The target here is a DUF5615 domain-containing protein from Bacteroidota, possibly one domain of a longer chain. The binder is a nanobody, a single antibody domain that reaches its target mainly through three loops, CDR1, CDR2 and CDR3. Residues are numbered straight along each chain as shown, not by an antibody scheme.

Target sequence: MRFLVDECTGTSVADWLKNENHDVYSVFEQWRGASDDAILEKCHQENYILISSDKDFGEMVFRNQKVHSGIILLRCSPNNFAKRIEVLSKLLKNYSDKLENNFVVVSNENVRIVEVN

Starting nanobody: QVQLQESGGGLVQAGGSLRLSCAASGRTSDLVLVGWFRQAPGKEREFVATISGIADYTYYTDSVKGRFTISRDNAKNTVYLQMNSLKPDDTAVYYCAATTKLLRKREKPESWSYWGQGTQVTVSS

Predicted starting complex, target first:
Amino acid sequence: MRFLVDECTGTSVADWLKNENHDVYSVFEQWRGASDDAILEKCHQENYILISSDKDFGEMVFRNQKVHSGIILLRCSPNNFAKRIEVLSKLLKNYSDKLENNFVVVSNENVRIVEVN
Amino acid sequence: QVQLQESGGGLVQAGGSLRLSCAASGRTSDLVLVGWFRQAPGKEREFVATISGIADYTYYTDSVKGRFTISRDNAKNTVYLQMNSLKPDDTAVYYCAATTKLLRKREKPESWSYWGQGTQVTVSS
């Protein structure tokens, strides 16, 4: 799958995804300082699923009603890398066919997949 | 399985205020958007305002911006529409609506999954 990992989510998530044989764009490594609008436009144009822990992307989705390629919003503890990877691994194993074009909120205990109508 | 019940409608003089309530029951944790529509006699149902259930985001149609405020009380599963500086043109049946999905066309009533019965608001000159 194709993922873009935003700057605040960090390189550890991006590196893990690369090791799982995904096509990964790391904003921290490749486009440091990119604005949220530019990130969303790149994800749309280049068919990346955005992985972010920044709630501002959720607000931008609701404001603009744009979830063109998909967004995964991580709402788990930002300081717990092992937990983030555990949550992502379960998400990709169990819900991979539901990630594209959807708004996904994932926390320690729950996955919420919000479809677009 | 979500039920919506509006209340708070009534007759008010122009320039006055009214607060509408939309109480939600059932599987309310799945709601993504709650909003208000209104329908004046002989007109189509039109979008008024919405509030997000999963982000702190509100959106208003232009004719009510600055006069109406949408808010929610999660403990009561209730969404409010505070209507200030009311005009005769605001006279309508106000409907609460909700959906479990993001909407490409939030202004279209057919995009919304759940509806209340409506509450009448009448603004006299």

All the structures and binding outcomes described here are computed predictions; none has been measured.

In the starting model, the nanobody sits over a greasy patch ringed by charge. The target's F62 is at the center, with F103, V114 and V116 nearby. From CDR1, V32 and L33 rest against F62, while the backbones of D30 and L31 hydrogen-bond to the target's R112. From CDR2, S52, I54, A55 and Y57 all touch F62. In CDR3, L102 reaches into the greasy patch, K101 forms a salt bridge with the target's E115, and R106 hydrogen-bonds to the backbone of F62.

Each round below changes one or two binder residues in the best design so far.

### Round 1: S29T

Can CDR1 take a slightly bulkier residue at its edge? S29 makes only a faint contact with the target's R112, and S29T keeps the hydroxyl while adding a methyl group.

The variant ranks worse, so S29 stays. The model does not place the new loop reliably, so there are no new contacts to read, and the faint old one explains little.

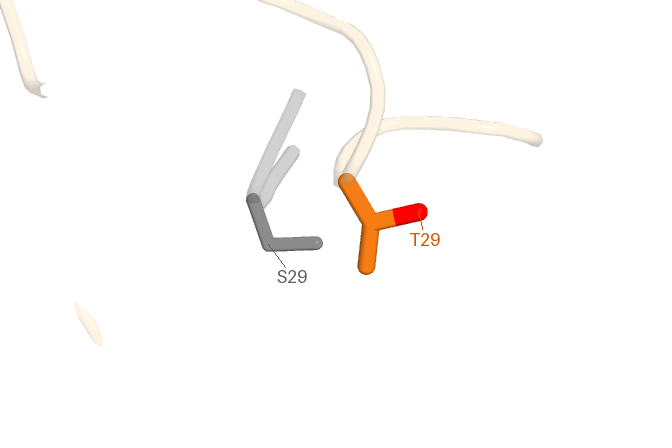
Close-up of S29T, with the old side chain in gray and the new one in orange; no target residue (blue) is close enough to be drawn. Throughout, dashed lines are the polar contacts of just the one model drawn; the description keeps to bonds found in a majority of the models.

### Round 2: D30P

What if the next residue becomes proline? D30 meets the target's R112 through its backbone, not its side chain. The substitution is D30P.

Predicted affinity falls, and D30 is kept. The variant's placement is uncertain, but proline restricts the backbone, which is probably a poor fit where the backbone itself makes the contact.

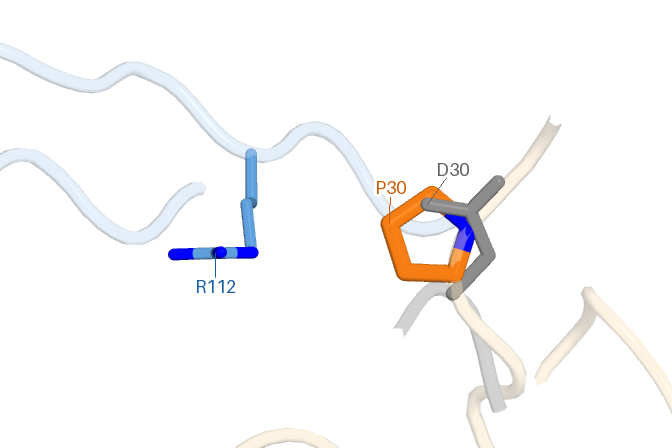
Close-up of D30P, with the target's R112.

### Round 3: Y57N and L103V

Does CDR2 need its aromatic ring? Y57 lies against the target's F62 and R63, and Y57N swaps it for a small polar side chain. Alongside it, L103V trims a CDR3 leucine that just grazes Q65 and N117.

The pair ranks far worse, and neither change is carried forward. No reliable pose emerges. Losing the ring beside F62 is a likely contributor, but the two substitutions cannot be separated.

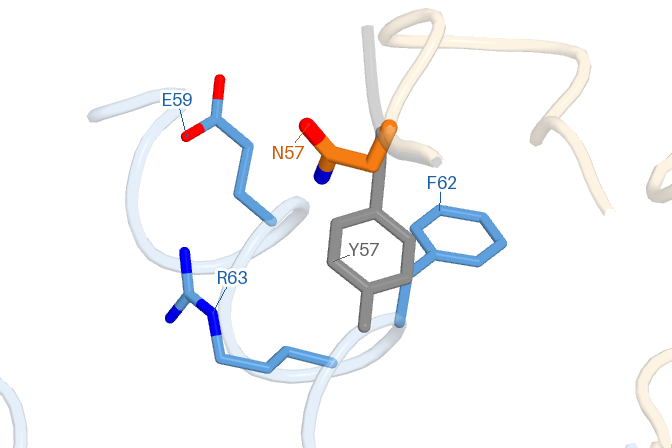
Close-up of Y57N, laid onto the earlier design's pose, with the target's E59, F62 and R63.

### Round 4: Y57N and L103R

Does a different partner change the picture? Y57N returns, again removing the ring near F62 and R63, this time with L103R, which puts a long positive side chain near Q65 and N117.

This pair is also expected to hurt badly, and the best design so far is unchanged. The pose is again unreliable. Y57N is common to both rounds, which makes it a suspect, though position 103 changed each time too.

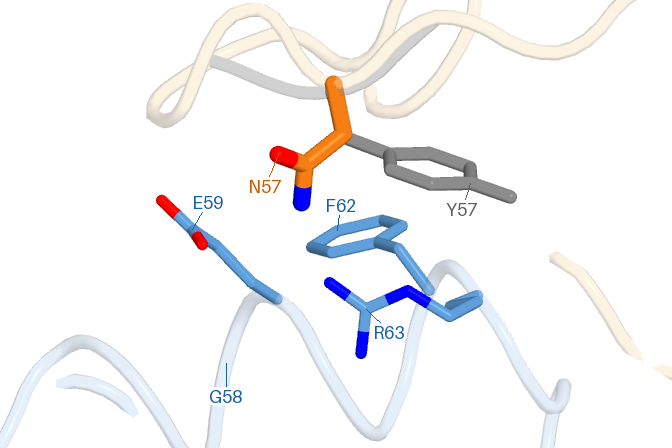
Close-up of Y57N, laid onto the earlier design's pose, with the target's G58, E59, F62 and R63.

### Round 5: L31N

Is L31 there only for its backbone? Its listed contact is a backbone hydrogen bond to the target's R112, which any side chain might allow. L31N tests that by replacing a greasy side chain with a polar one.

Predicted affinity falls sharply, so L31 remains. The new pose cannot be trusted, but the side chain evidently matters to the prediction. Asparagine's polarity may suit this largely greasy surface poorly.

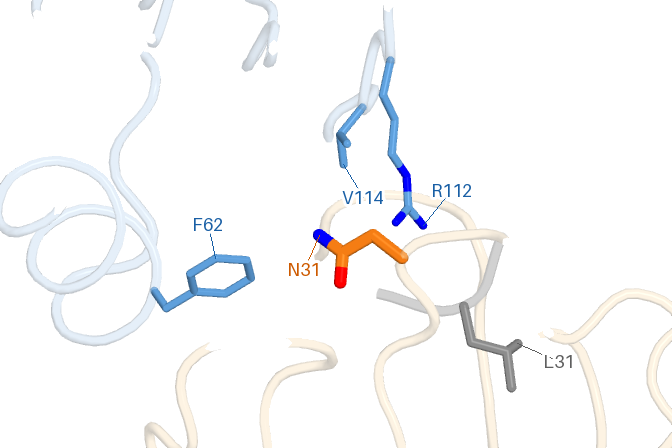
Close-up of L31N, laid onto the earlier design's pose, with the target's F62, R112 and V114.

### Round 6: A55L

Would a larger greasy residue help in CDR2? A55 is a small side chain touching the target's F62. A55L extends it.

This ranks far better, and L55 is carried forward. It now lies along the target's K55, while the binder's Y57 also reaches K55 and hydrogen-bonds to the backbone of E59. The backbone bonds from D30 and L31 to R112 disappear from this model, so the gain probably comes from the fuller CDR2 contact.

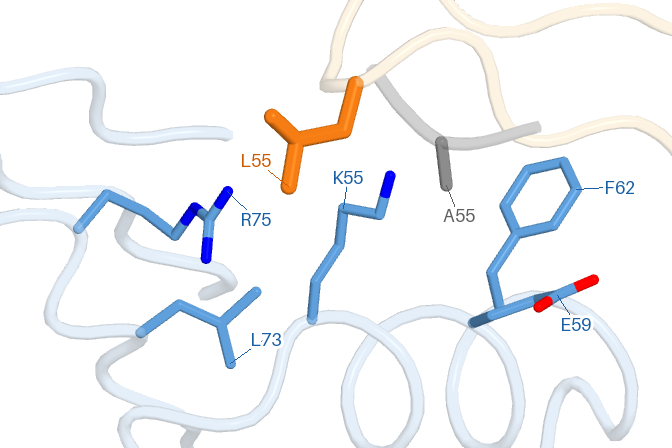
Close-up of A55L, with the target's K55, E59, F62, L73 and R75.

### Round 7: K101E and L103V

What happens if a charge is reversed in CDR3? K101 pairs with the target's E115 and also touches N117. K101E turns that positive side chain negative, and L103V again shortens the leucine near Q65 and N117.

The double variant ranks far worse, and both original residues stay. There is no dependable pose, but glutamate facing glutamate should repel, a plausible reason for much of the drop. The share due to L103V is unknown.

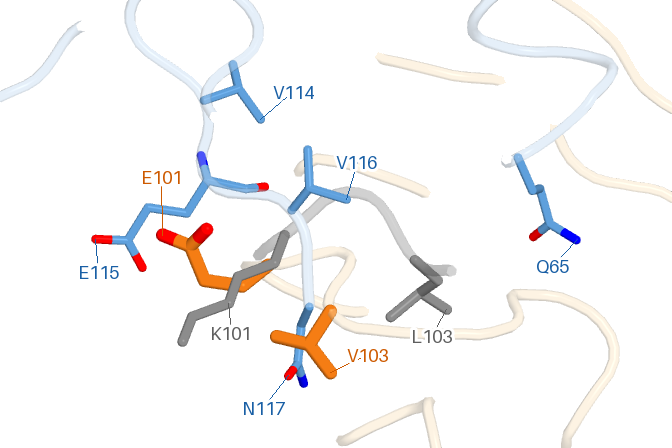
Close-up of K101E and L103V, laid onto the earlier design's pose, with the target's Q65, V114, E115, V116 and N117.

### Round 8: D56G

Can a residue that touches nothing be simplified? D56 sits in CDR2 between L55 and Y57 with no lasting contact to the target. D56G removes its side chain.

Predicted affinity falls, and D56 is kept. G56 has no lasting contact either, and the model even gains backbone hydrogen bonds from L31 to R112 and from R104 to Q65. The contacts therefore do not explain the result.

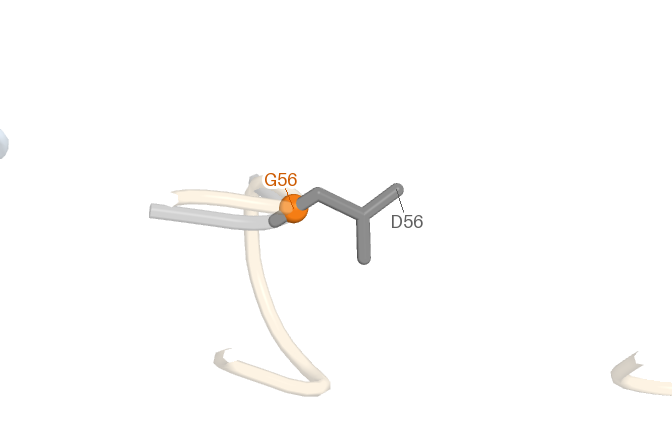
Close-up of D56G; no target residue is close enough to be drawn.

### Round 9: S52M and Y57W

Can CDR2 cover more of the greasy patch? S52 is a small polar residue against the target's F62. Y57 now touches K55, G58, E59 and F62, with hydrogen bonds to the backbones of K55 and E59. S52M and Y57W make both side chains larger and greasier.

The pair ranks better, and both changes are carried forward. M52 reaches F62 and F103, while W57 keeps the tyrosine's neighbors and adds L73 and F103. The tyrosine's hydrogen bonds go, as does L55's contact with K55. Broader greasy contact probably outweighs those losses, though the pair cannot be split.

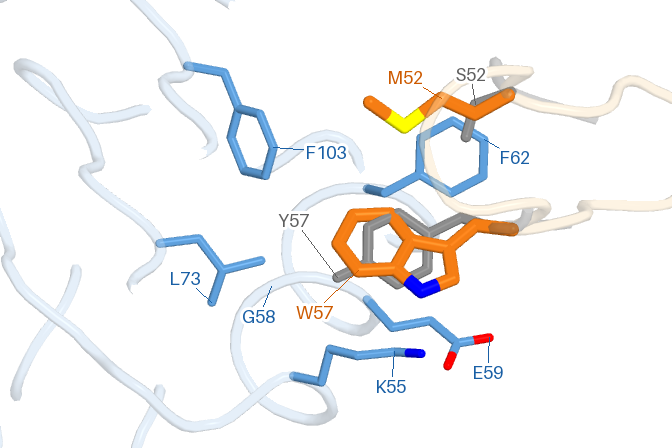
Close-up of Y57W and S52M, with the target's K55, G58, E59, F62, L73 and F103.

### Round 10: I54A and L103I

How much does I54 matter now? In the best design so far it lies against the target's R112. I54A cuts it down to a methyl group, while L103I reshapes the CDR3 leucine near Q65 and N117 without changing its size.

Together they are expected to hurt badly, so I54 and L103 stay. The pose is unreliable. Lost greasy bulk at 54 is a reasonable suspect, but L103I may contribute.

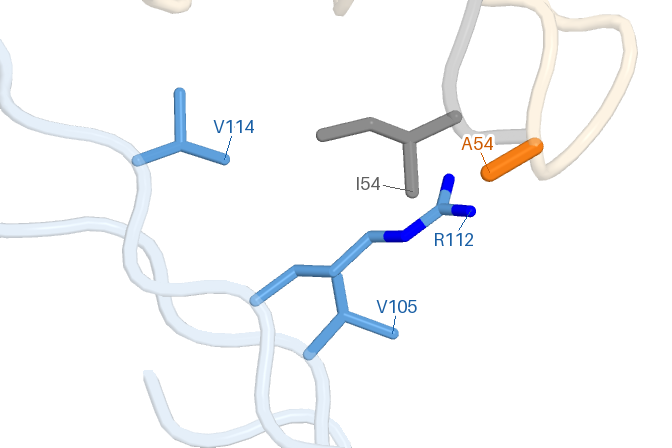
Close-up of I54A, with the target's V105, R112 and V114.

### Round 11: G53L and E107S

Can changes at the margins matter? G53, in CDR2, has no lasting contact with the target. E107, in CDR3, hydrogen-bonds to Q65. G53L adds a greasy side chain, and E107S replaces a charged one with a small polar one.

Predicted affinity rises, and both substitutions are carried forward. Neither L53 nor S107 holds a lasting contact. The backbone bond to Q65 shifts from R106 to L103, which is too little to explain the improvement.

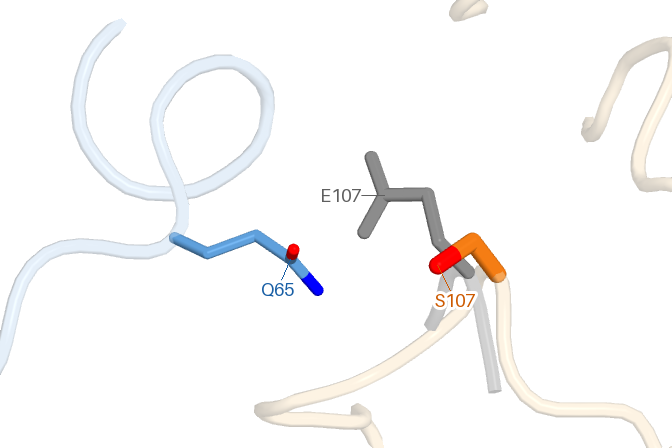
Close-up of E107S, with the target's Q65.

### Round 12: D30E and L103V

Does a longer acid suit position 30? D30 again meets R112 through its backbone, and L103 now does the same with Q65. D30E keeps the negative charge, and L103V makes the CDR3 side chain smaller.

The pair ranks worse and is not adopted. Both backbone bonds survive, and R104 adds another to Q65, so the listed contacts do not account for the fall.

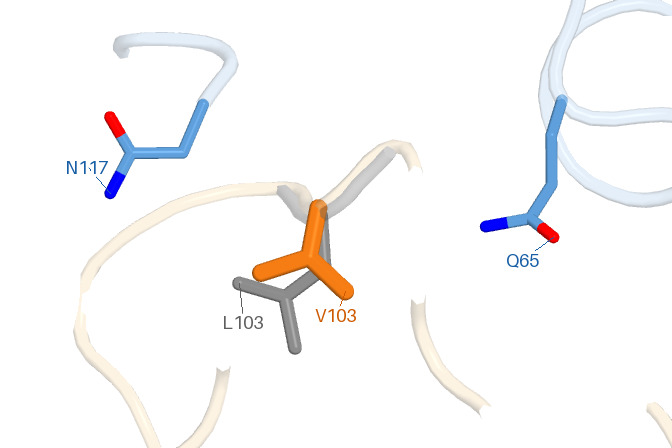
Close-up of L103V, with the target's Q65 and N117.

### Round 13: W57I and L102F

Could the aromatic move from CDR2 to CDR3? W57 covers the target's G58, E59, F62, L73 and F103. L102 touches F62, F103, V114 and V116, and its backbone bonds to those of E115 and N117. The substitutions are W57I and L102F.

The swap is expected to hurt, and both originals stay. I57 loses L73 and F103 but gains R63. F102 keeps its backbone bonds yet gives up F103 and V114 for V61 and Q65. Weaker cover of the greasy patch is a likely cause, without showing which change costs more.

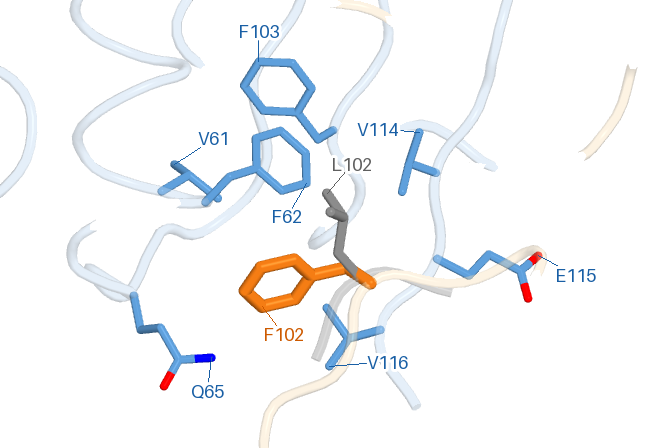
Close-up of L102F, with the target's V61, F62, Q65, F103, V114, E115 and V116.

### Round 14: D30T and L102M

Will position 102 accept a flexible greasy side chain? L102 has the same contacts as before, and D30 still bonds to R112 through its backbone. L102M keeps the greasy character, while D30T removes a charge.

The variant ranks about level, so the best design so far stands. M102 and T30 preserve every contact of the residues they replace, which fits the flat result. Elsewhere, Y59 gains a touch on F62 as L33 loses one.

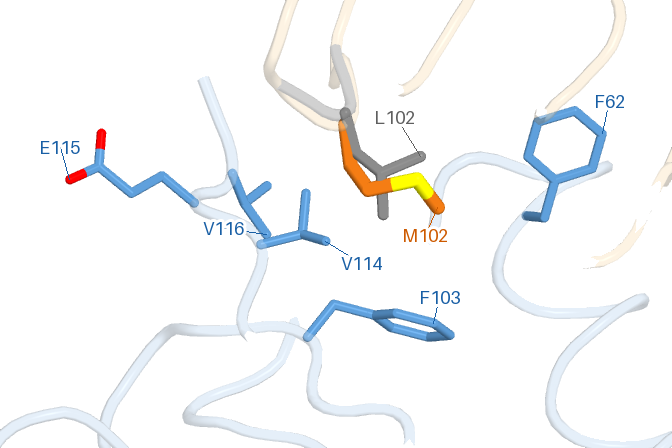
Close-up of L102M, with the target's F62, F103, V114, E115 and V116.

### Round 15: T100S and R106N

Does CDR3 need its long arginine? R106 hydrogen-bonds to the backbones of the target's F62 and R63 and lies against Q65. T100 only brushes V114. R106N shortens the arginine and removes its charge; T100S trims a methyl group.

Predicted affinity falls steeply, and neither change is kept. S100 still brushes V114, but N106 loses the bonds to F62 and R63, keeping only Q65. The shorter side chain probably cannot replace that reach, though T100S is not ruled out.

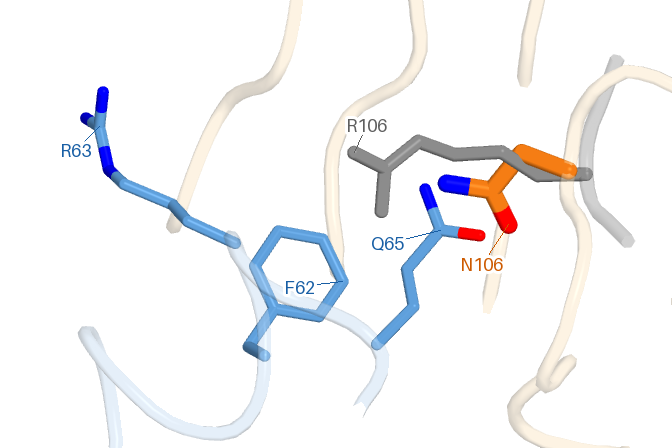
Close-up of R106N, with the target's F62, R63 and Q65.

### The best design

The overall best is the design from round 11, carrying S52M, G53L, A55L, Y57W and E107S. It ranks far better than the start, and its modelled interface is confident.

Final nanobody: QVQLQESGGGLVQAGGSLRLSCAASGRTSDLVLVGWFRQAPGKEREFVATIMLILDWTYYTDSVKGRFTISRDNAKNTVYLQMNSLKPDDTAVYYCAATTKLLRKRSKPESWSYWGQGTQVTVSS

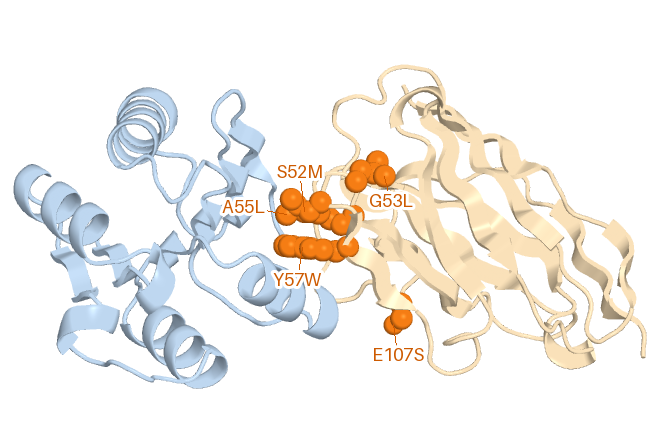
The whole final complex, with the target in pale blue, the binder in pale orange and the side chains that differ from the start as orange spheres.

### What this target wants from a binder

The predictions favor a broad, greasy CDR2 over the target's F62 and F103. Position 57 appears to want a large aromatic: tryptophan appears in an improved pair, while asparagine and isoleucine appear only in pairs that rank lower. Methionine at 52 and isoleucine at 54 fit the same pattern, though neither was tested alone. Leucine at 55 has the clearest support, because it was.

In CDR3, position 102 favors a flexible greasy side chain, leucine or methionine, among F62, F103, V114 and V116. Position 101 suits a positive charge facing E115, and 106 a long side chain able to reach the backbones of F62 and R63. Leucine is the safer choice at 103, since every pair that replaced it ranks lower, but no round isolates it.

In CDR1, keep L31 greasy and avoid proline at 30, where the backbone meets R112. The predictions also advise against a negative charge at 101, small or polar residues at 57, and cutting back 54. Contact lists have limits, too: S29T and D56G rank worse, and G53L with E107S better, for reasons the contacts do not show.